# Designing an antibody against the GGDEF domain of PA2567

How can antibody loops cover greasy side chains while satisfying the polar groups among them? This site on the GGDEF domain of PA2567, a cyclic di-GMP phosphodiesterase from Pseudomonas aeruginosa, posed that problem: hydrophobic residues from helices and strands lay beside exposed backbone and positively charged loop residues. All structures and binding changes described here were computed, not measured.

Target sequence: GALTVIAADLLPLALLNTIIRTLGYPFSNDLMLEARDRIRAELPDFTLYKISPTRFGLLLPRQQQEETESVCLRLLRAFESPVVCRGIPIKANVGLGVLPLADDTLDGDQDWLRLVVSAADDARDRGVGWARYNPP

Starting antibody Fv: VH: QVQLVQSGAEVKKPGASVKVSCKGSGYTFTDYYMHWVRQAPGQRLEWIGEIDPEDGETKYNQKFKGRVTLTVDISASTAYMELSSLRSEDTAVYYCARGSWRLSPSQFSIWGQGTLVTVSS VL: DVVMTQSPLSLPVTPGEPASISCRSSQSLEHPIINTPLNWYLQKPGQSPQLLIYGGEVRASGVPDRFSGSGSGTDFTLKISRVEAEDVGVYYCMQSLQAPHTFGQGTKVEIK

A model of the two together, with the target as the first chain:
Amino acid sequence: GALTVIAADLLPLALLNTIIRTLGYPFSNDLMLEARDRIRAELPDFTLYKISPTRFGLLLPRQQQEETESVCLRLLRAFESPVVCRGIPIKANVGLGVLPLADDTLDGDQDWLRLVVSAADDARDRGVGWARYNPP
Amino acid sequence: QVQLVQSGAEVKKPGASVKVSCKGSGYTFTDYYMHWVRQAPGQRLEWIGEIDPEDGETKYNQKFKGRVTLTVDISASTAYMELSSLRSEDTAVYYCARGSWRLSPSQFSIWGQGTLVTVSS
Amino acid sequence: DVVMTQSPLSLPVTPGEPASISCRSSQSLEHPIINTPLNWYLQKPGQSPQLLIYGGEVRASGVPDRFSGSGSGTDFTLKISRVEAEDVGVYYCMQSLQAPHTFGQGTKVEIK
Repeated sequence: GALTVIAADLLPLALLNTIIRTLGYPFSNDLMLEARDRIRAELPDFTLYKISPTRFGLLLPRQQQEETESVCLRLLRAFESPVVCRGIPIKANVGLGVLPLADDTLDGDQDWLRLVVSAADDARDRGVGWARYNPP
Repeated sequence: QVQLVQSGAEVKKPGASVKVSCKGSGYTFTDYYMHWVRQAPGQRLEWIGEIDPEDGETKYNQKFKGRVTLTVDISASTAYMELSSLRSEDTAVYYCARGSWRLSPSQFSIWGQGTLVTVSS
Repeated sequence: DVVMTQSPLSLPVTPGEPASISCRSSQSLEHPIINTPLNWYLQKPGQSPQLLIYGGEVRASGVPDRFSGSGSGTDFTLKISRVEAEDVGVYYCMQSLQAPHTFGQGTKVEIK
């Protein structure tokens, strides 16, 4: 394909909601900014997008698609250490979804986003770290 | 810059009470729990209790059986520990320590210099 | 109460060599949000304790990278990759998962 999308799901939504109730919305925003900064520091050559309150996306162009597994492993290793926010060491529970895109899927709507996010949620829920979306 | 400064050493007789102060500076006093820890000669550190300066809520180590009272004076950015019915085994250095921002568990990042309390007959 | 047990209790070292201190808790220190609430402190002779490691593995501000913390569940380790003369003192682990927060017995590190 022309692009590969990696969706990084940093923690379960239920845990985010617990953080918000306990520490407040501004803390949760700062936490996600700390996580963003860690991803940028680890992967400065890749464009990073915010997808949702707990998710980031990375785009790997054609010439870098063979790096997909290496990027996933680097992200997983980067989040083995806690994310420190306001001195509080928050543990991450990362899941990564991988979706190769063909040129014709670039003309579609947001369906590819739903698929890659689903793969990320599945990878984290199954505890396998990362997973490629596997169509039936 | 961030510091905790405690009151000076005390010598007390058994049965008396002692009140140790701990003044915090360089940070927002009400954002962090204040903890108290003691160390008897040659012994390990021992947690006494904690207080939330925002609302005065406390939690105590049951070992002290209601002999300890923790209070704060927010306007003075000062925490107090009062220990009553003193015994010779209460001879120790008493420390205040700043806890985590609004959340337990705590990491005690800043400690006072310690206050020696000597209980002798 | 959660009992914290350290070993060894006395650790004579030669400067430049590595050192390792073990800490075991009587129950798991897992927390749903916070990374392992296990802290390490150093009390240098005549001084107040100072925080070295929190969250099991996070170095406190200003702590040299020769100090590292590891472990999970009930077993934890503090390592000093190359001991310096200023590292002498008593090292304590502490759990902060639940009250009463409890410390280990201490490990006295001294130059032999």

The prefixes H: and L: mark the antibody's heavy and light chains, and target residues have none. Numbering is sequential along each chain. Each candidate was built on the best design so far.

## L:H31E + L:Y54K

L:H31 in CDR-L1 made a backbone hydrogen bond to K91, and framework residue L:Y54 rested against P89. Introduced into the starting design, these mutations produced a large predicted loss in binding. No reliable pose emerged; lysine may have been a poor substitute for an aromatic ring against proline.

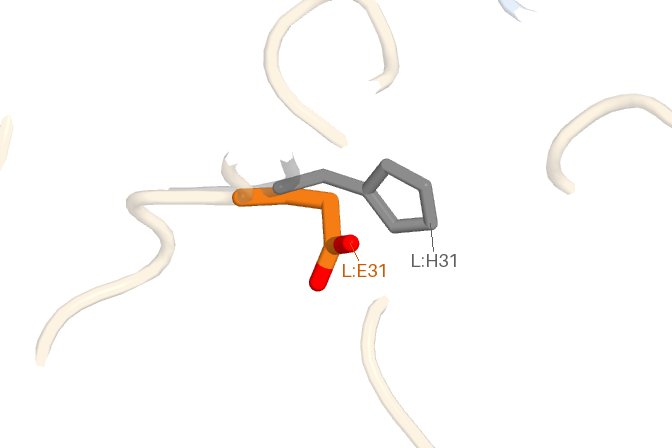
L:H31E, with the old binder overlaid on the new pose, the old side chain gray and the new orange; target residues, blue in close-ups, were too distant to draw. Dashes in these pictures mark polar contacts in a single prediction; the text counts only contacts that most of the models share.

## L:H31D + L:I34F + L:N35M

Beyond L:H31, L:I34 touched P89, while L:N35 contacted P82, P89 and K91 and paired backbones with P89. For this variant, predicted affinity declined sharply. Its placement was uncertain, possibly because CDR-L1 no longer presented its backbone suitably.

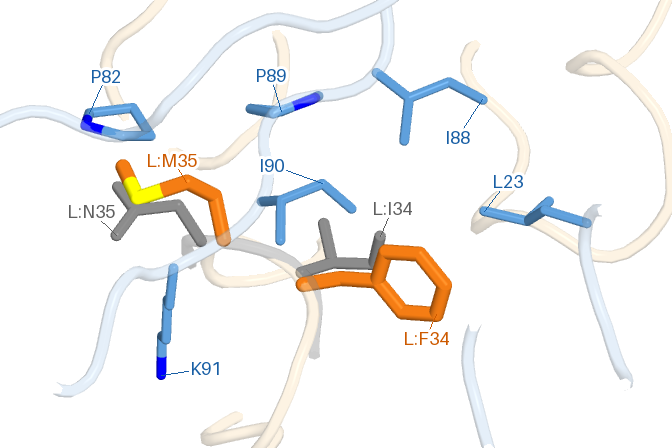
L:I34F + L:N35M near P82, I88, P89 and K91.

## H:W101Y + L:T36E

H:W101 in CDR-H3 lay against L23, F27 and I88; L:T36 had no stable contact. Predicted binding strength seemed level with the starting design, which was retained. Tyrosine kept I88 and hydrogen-bonded to R86, perhaps offsetting lost hydrophobic contact. L:E36 only grazed K91, and L:E30 lost its salt bridge to that lysine.

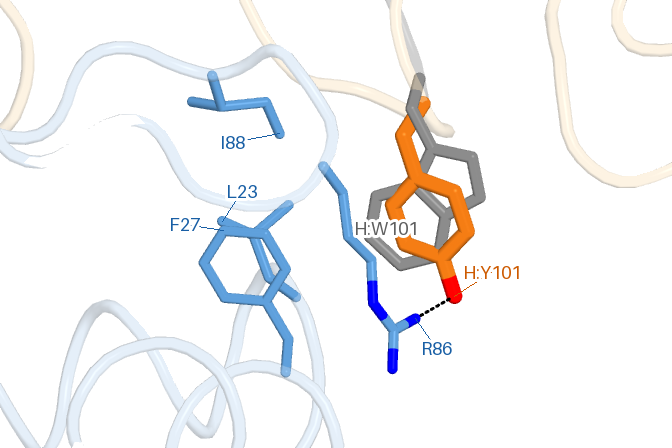
H:W101Y with L23, F27, R86 and I88.

## L:I34F + L:G55Y

L:I34 sat against P89, which L:G55 in CDR-L2 only brushed. This variant's modelled grip was far looser than before. It had no dependable pose, and the added rings may have crowded the proline.

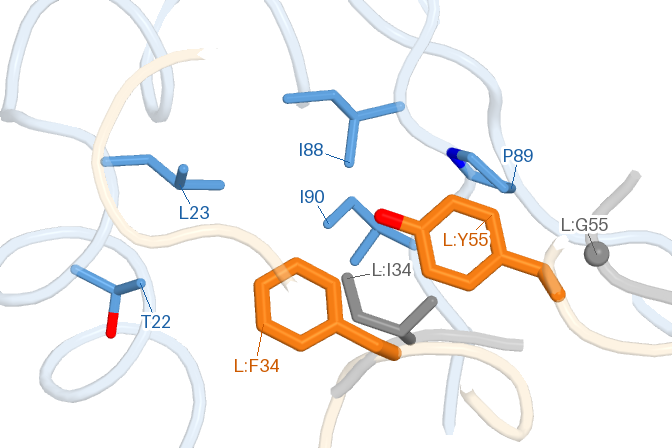
L:I34F + L:G55Y near I88, P89 and I90.

## H:W101M + L:I33Y

H:W101 covered L23, F27 and I88, while L:I33 contacted L15, T18 and I19 and paired backbones with K91. According to the prediction, these mutations made the binder much worse at holding the target. The contacts were unresolved, though tyrosine may have been too large to fit beside the helix.

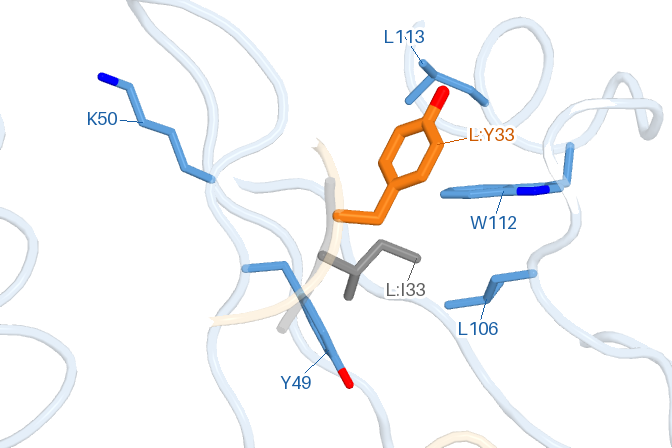
L:I33Y overlaid on the new pose near Y49, W112 and L113.

## H:L103F + L:G55L

H:L103 in CDR-H3 had no lasting contact, and L:G55 skimmed P89. Together the mutations produced a large computed loss in binding. No clear pose remained; as before, replacing the glycine may have removed needed space.

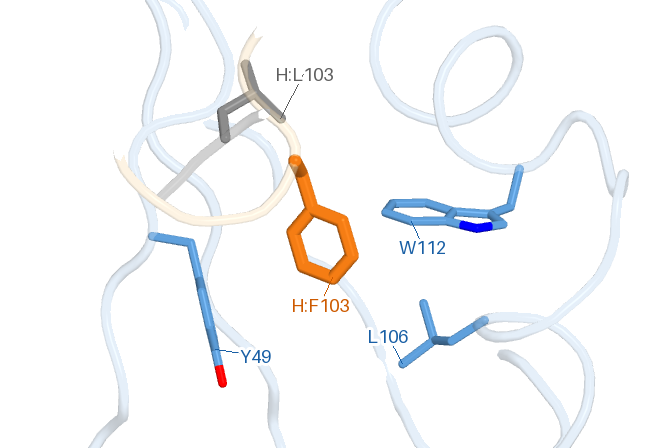
H:L103F overlaid on the new pose near Y49, L106 and W112.

## L:H31W + L:N35E

Both original residues made backbone hydrogen bonds, L:H31 to K91 and L:N35 to P89. Predicted affinity fell steeply, and the binder could not be placed reliably. Side chains influence loop shape, so even backbone bonds may have suffered.

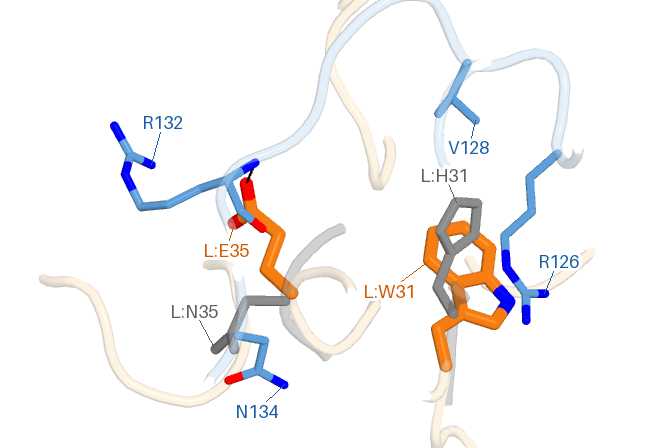
L:H31W + L:N35E overlaid on the new pose near R126, V128 and R132.

## L:N35I + L:Y54M

L:N35 and L:Y54 both pressed against P89. Modelled binding strength seemed far lower than for the best design so far. No trustworthy pose resulted, suggesting that hydrophobicity alone was insufficient around this proline.

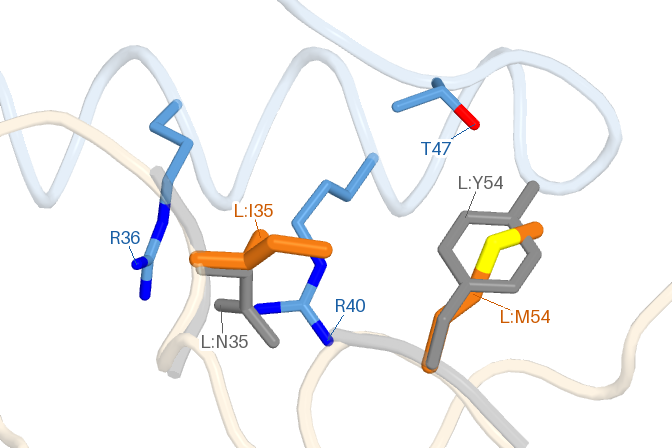
L:N35I + L:Y54M overlaid on the new pose near R36, R40 and T47.

## L:Y54S + L:V58M

L:Y54 met P89, and L:V58 in CDR-L2 met P82 and V84. The predicted grip was much looser, with no settled pose. Serine may have left a gap, or methionine may have fitted worse than compact valine.

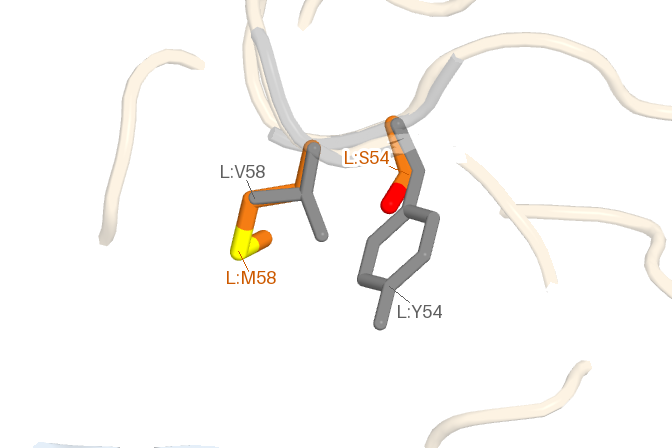
L:Y54S + L:V58M overlaid on the new pose, with no target residue close enough to draw.

## H:L103G + L:T36N

Neither original residue touched the target consistently. According to the prediction, these mutations made the binder better at holding the target, and both were carried forward. H:G103 grazed L23, L:N36 made no stable contact, and L:I34 lost its packing against P89. These contacts did not explain the gain.

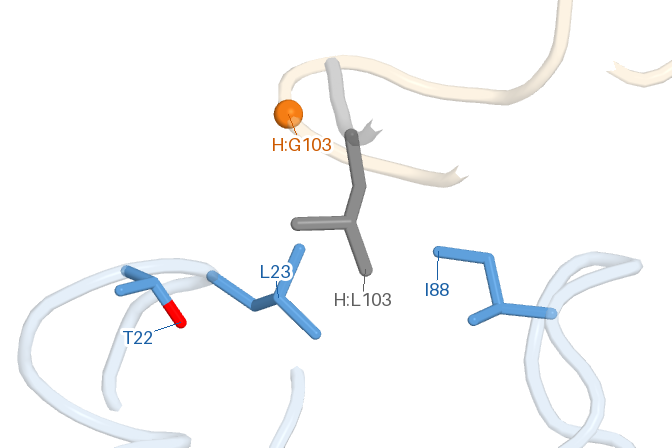
H:L103G with T22, L23 and I88.

## L:H31W + L:P32Y

L:H31 hydrogen-bonded to K91, while L:P32 lightly touched L15 and K91. Introduced into the best design so far, the pair produced a large predicted loss in binding. The pose was uncertain; adjacent bulky rings and the loss of proline's rigidity may have distorted CDR-L1.

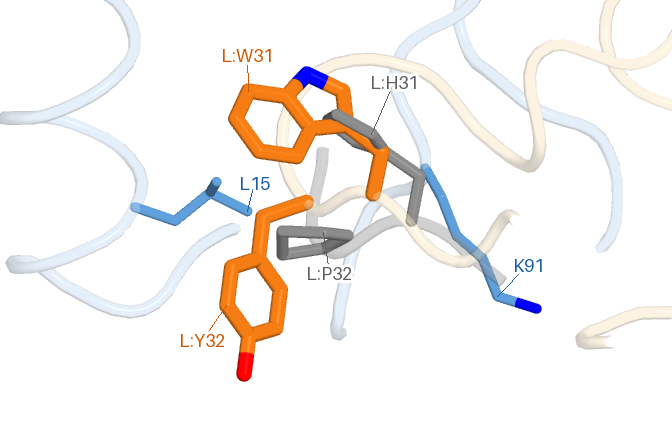
L:H31W + L:P32Y with L15 and K91.

## H:W101Y + H:G103L + H:P105V

Within CDR-H3, H:W101 contacted L23, F27, R86 and I88, H:G103 brushed L23, and H:P105 brushed I88. Predicted affinity improved, making this the best design so far. H:Y101 lay against F27, R86 and I88 and hydrogen-bonded to R86. The restored H:L103 met L23 and I88, H:V105 made no stable contact, and L:I34 regained P89. Tyrosine and leucine plausibly shared the hydrophobic patch, but no mutation could be credited alone.

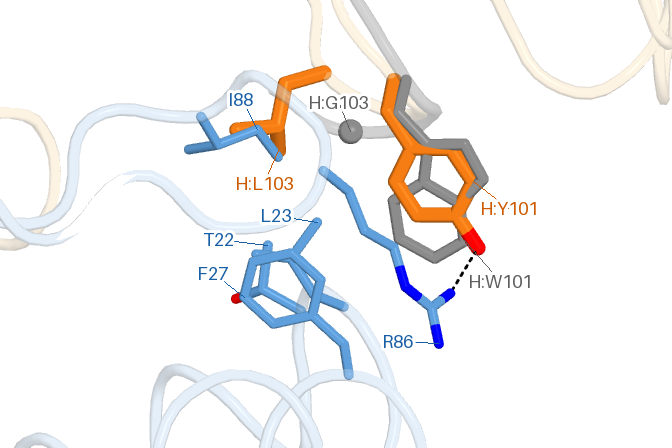
H:W101Y + H:G103L with L23, F27, R86 and I88.

## H:Y101W + L:P32L

H:Y101 engaged F27, R86 and I88, while L:P32 skimmed L15 and K91. Computed binding strength seemed level with the best design so far, which stayed unchanged. Tryptophan added L23, L:L32 reached L15, and L:I33 gained T18, T22 and I90. The extra packing perhaps balanced the lost hydrogen bond to R86.

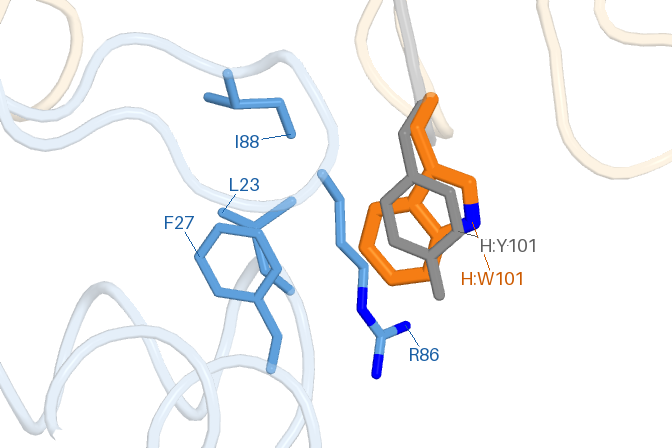
H:Y101W with L23, F27, R86 and I88.

## L:E30Q + L:Y54Q + L:V58M

L:E30 formed a salt bridge with K91, L:Y54 covered V84 and P89, and L:V58 touched P82 and V84. The modelled grip was far looser. New contacts could not be assigned, but losing both a charge and an aromatic surface may have contributed.

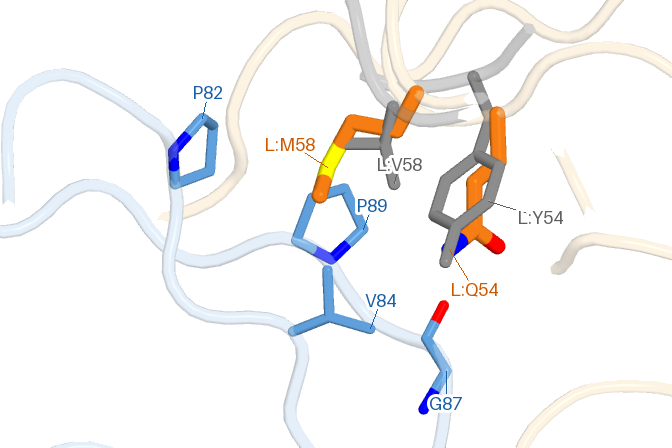
L:Y54Q + L:V58M near P82, V84 and P89.

## H:Q107L + L:I33Q + L:I34W

H:Q107 in CDR-H3 hydrogen-bonded to the G87 backbone, L:I33 engaged I19 and the K91 backbone, and L:I34 touched P89. The mutations were predicted to make the binder far worse at holding the target, and no credible pose emerged. Leucine's inability to form a side-chain hydrogen bond, glutamine's polarity and tryptophan's bulk were all possible causes.

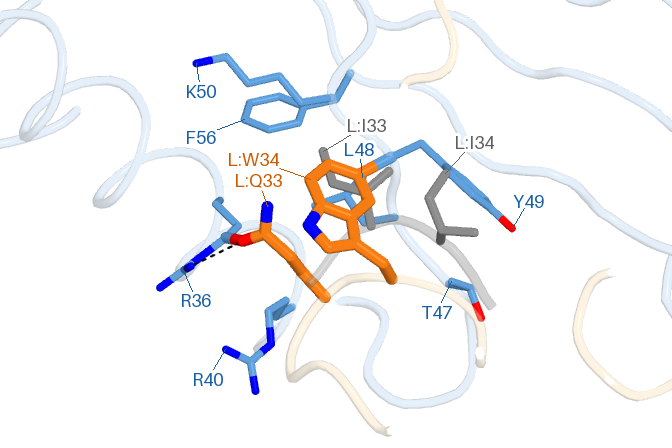
L:I33Q + L:I34W overlaid on the new pose near R36, Y49 and F56.

## H:Y101W + L:P32I

H:Y101 again started against F27, R86 and I88, with L:P32 near L15 and K91. The pair produced no net change in predicted binding and was not kept. Tryptophan traded the R86 hydrogen bond for L23 contact, perhaps an even exchange, while L:I32 stayed peripheral.

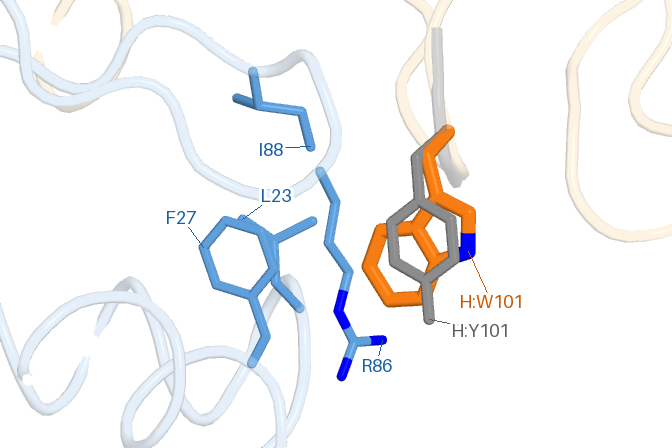
H:Y101W beside L23, F27, R86 and I88.

## H:L103F + L:Y54H

H:L103 nestled against L23 and I88, and L:Y54 against V84 and P89. Computed affinity declined greatly, leaving the pose in doubt. Phenylalanine may have crowded its patch, or the smaller, more polar histidine may have covered less than tyrosine.

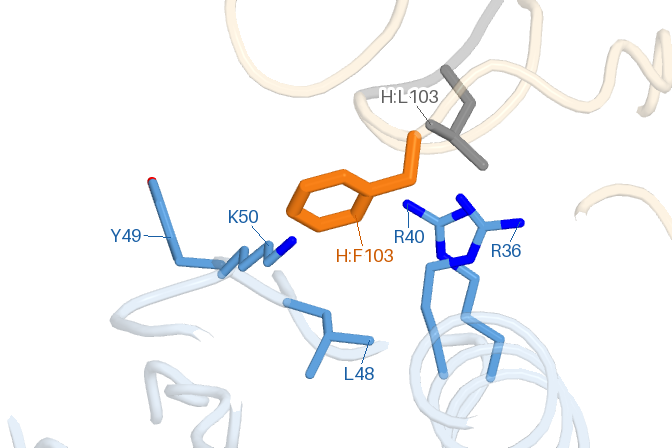
H:L103F overlaid on the new pose near R36, R40 and Y49.

## H:D55N + L:I34V

H:D55 in CDR-H2 had no persistent contact, and L:I34 rested on P89. Predicted binding strength seemed slightly higher than for the best design so far, and both mutations were kept. H:N55 still lacked a stable contact, L:V34 retained P89, and L:I33 gained T18, T22 and I90. However, K91 lost its salt bridge to L:E30 and its hydrogen bonds with L:H31 and L:I33. The smaller valine may have let the loop resettle, though its effect was not isolated.

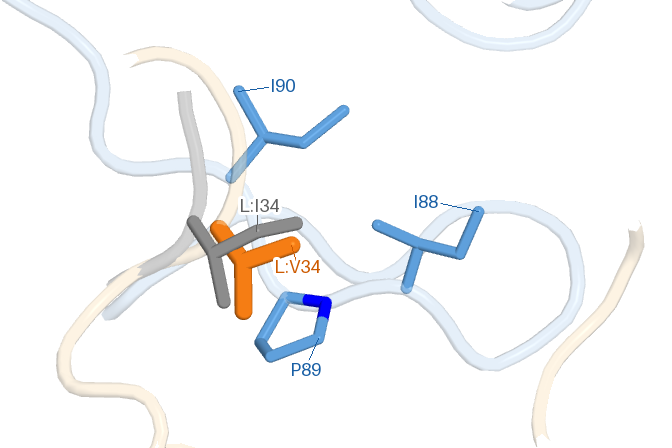
L:I34V with I88, P89 and I90.

## H:Q107H + L:N36I

H:Q107 bonded to the G87 backbone, while L:N36 had no regular partner. The predicted grip was no tighter or looser, so the candidate was set aside. Histidine preserved the hydrogen bond and L:I36 made no stable contact, which probably explained the tie.

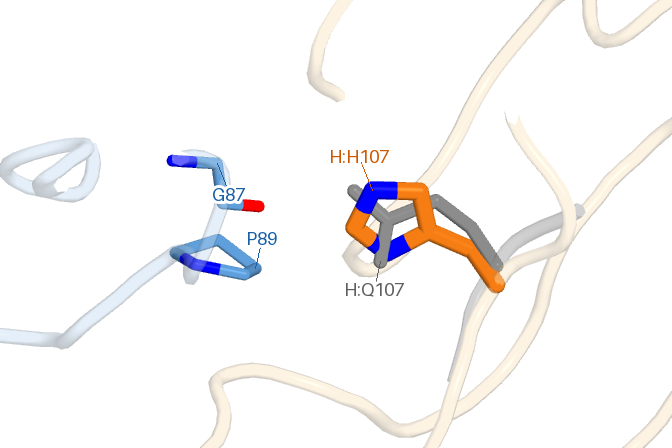
H:Q107H with G87 and P89.

## The resulting design

The best design overall carried H:D55N + H:W101Y + H:P105V + L:I34V + L:T36N. It was predicted to bind far better than the start, with a confidently modelled interface.

Final sequence: VH: QVQLVQSGAEVKKPGASVKVSCKGSGYTFTDYYMHWVRQAPGQRLEWIGEIDPENGETKYNQKFKGRVTLTVDISASTAYMELSSLRSEDTAVYYCARGSYRLSVSQFSIWGQGTLVTVSS VL: DVVMTQSPLSLPVTPGEPASISCRSSQSLEHPIVNNPLNWYLQKPGQSPQLLIYGGEVRASGVPDRFSGSGSGTDFTLKISRVEAEDVGVYYCMQSLQAPHTFGQGTKVEIK

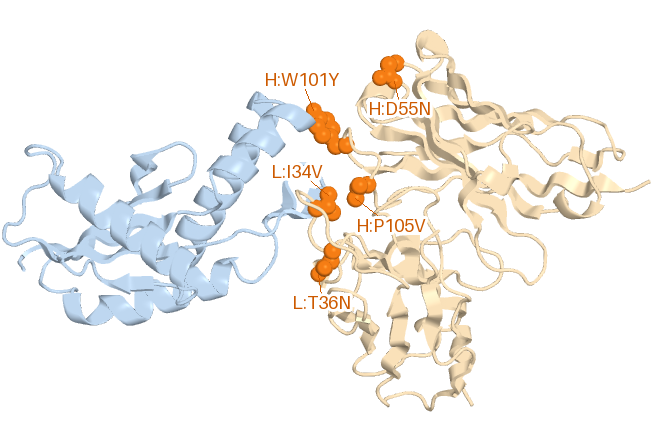
The final complex, with the target pale blue, the binder pale orange and side chains differing from the start as orange spheres.

## What the predictions favored

In CDR-H3, the predictions favored an aromatic residue, H:Y101 or H:W101, against F27, R86 and I88, with H:L103 covering L23 and I88. A hydrogen-bonding side chain, H:Q107 or H:H107, suited the G87 backbone.

In the light chain, they favored compact aliphatic residues: L:I33 against T18, I19, T22 and I90, L:V34 against P89, and L:V58 against P82 and V84. L:N35 and aromatic L:Y54 also held P89, the former through a backbone hydrogen bond as well as packing.

The changes to avoid appeared to be large rings in place of L:I33, L:V34 or H:L103, bulk at L:G55, and replacement of L:H31, L:N35 or L:Y54. Each was tested only alongside other mutations, so individual blame remained uncertain. Overall, the predictions favored preserving the close fit around P89 and adjusting it only gently.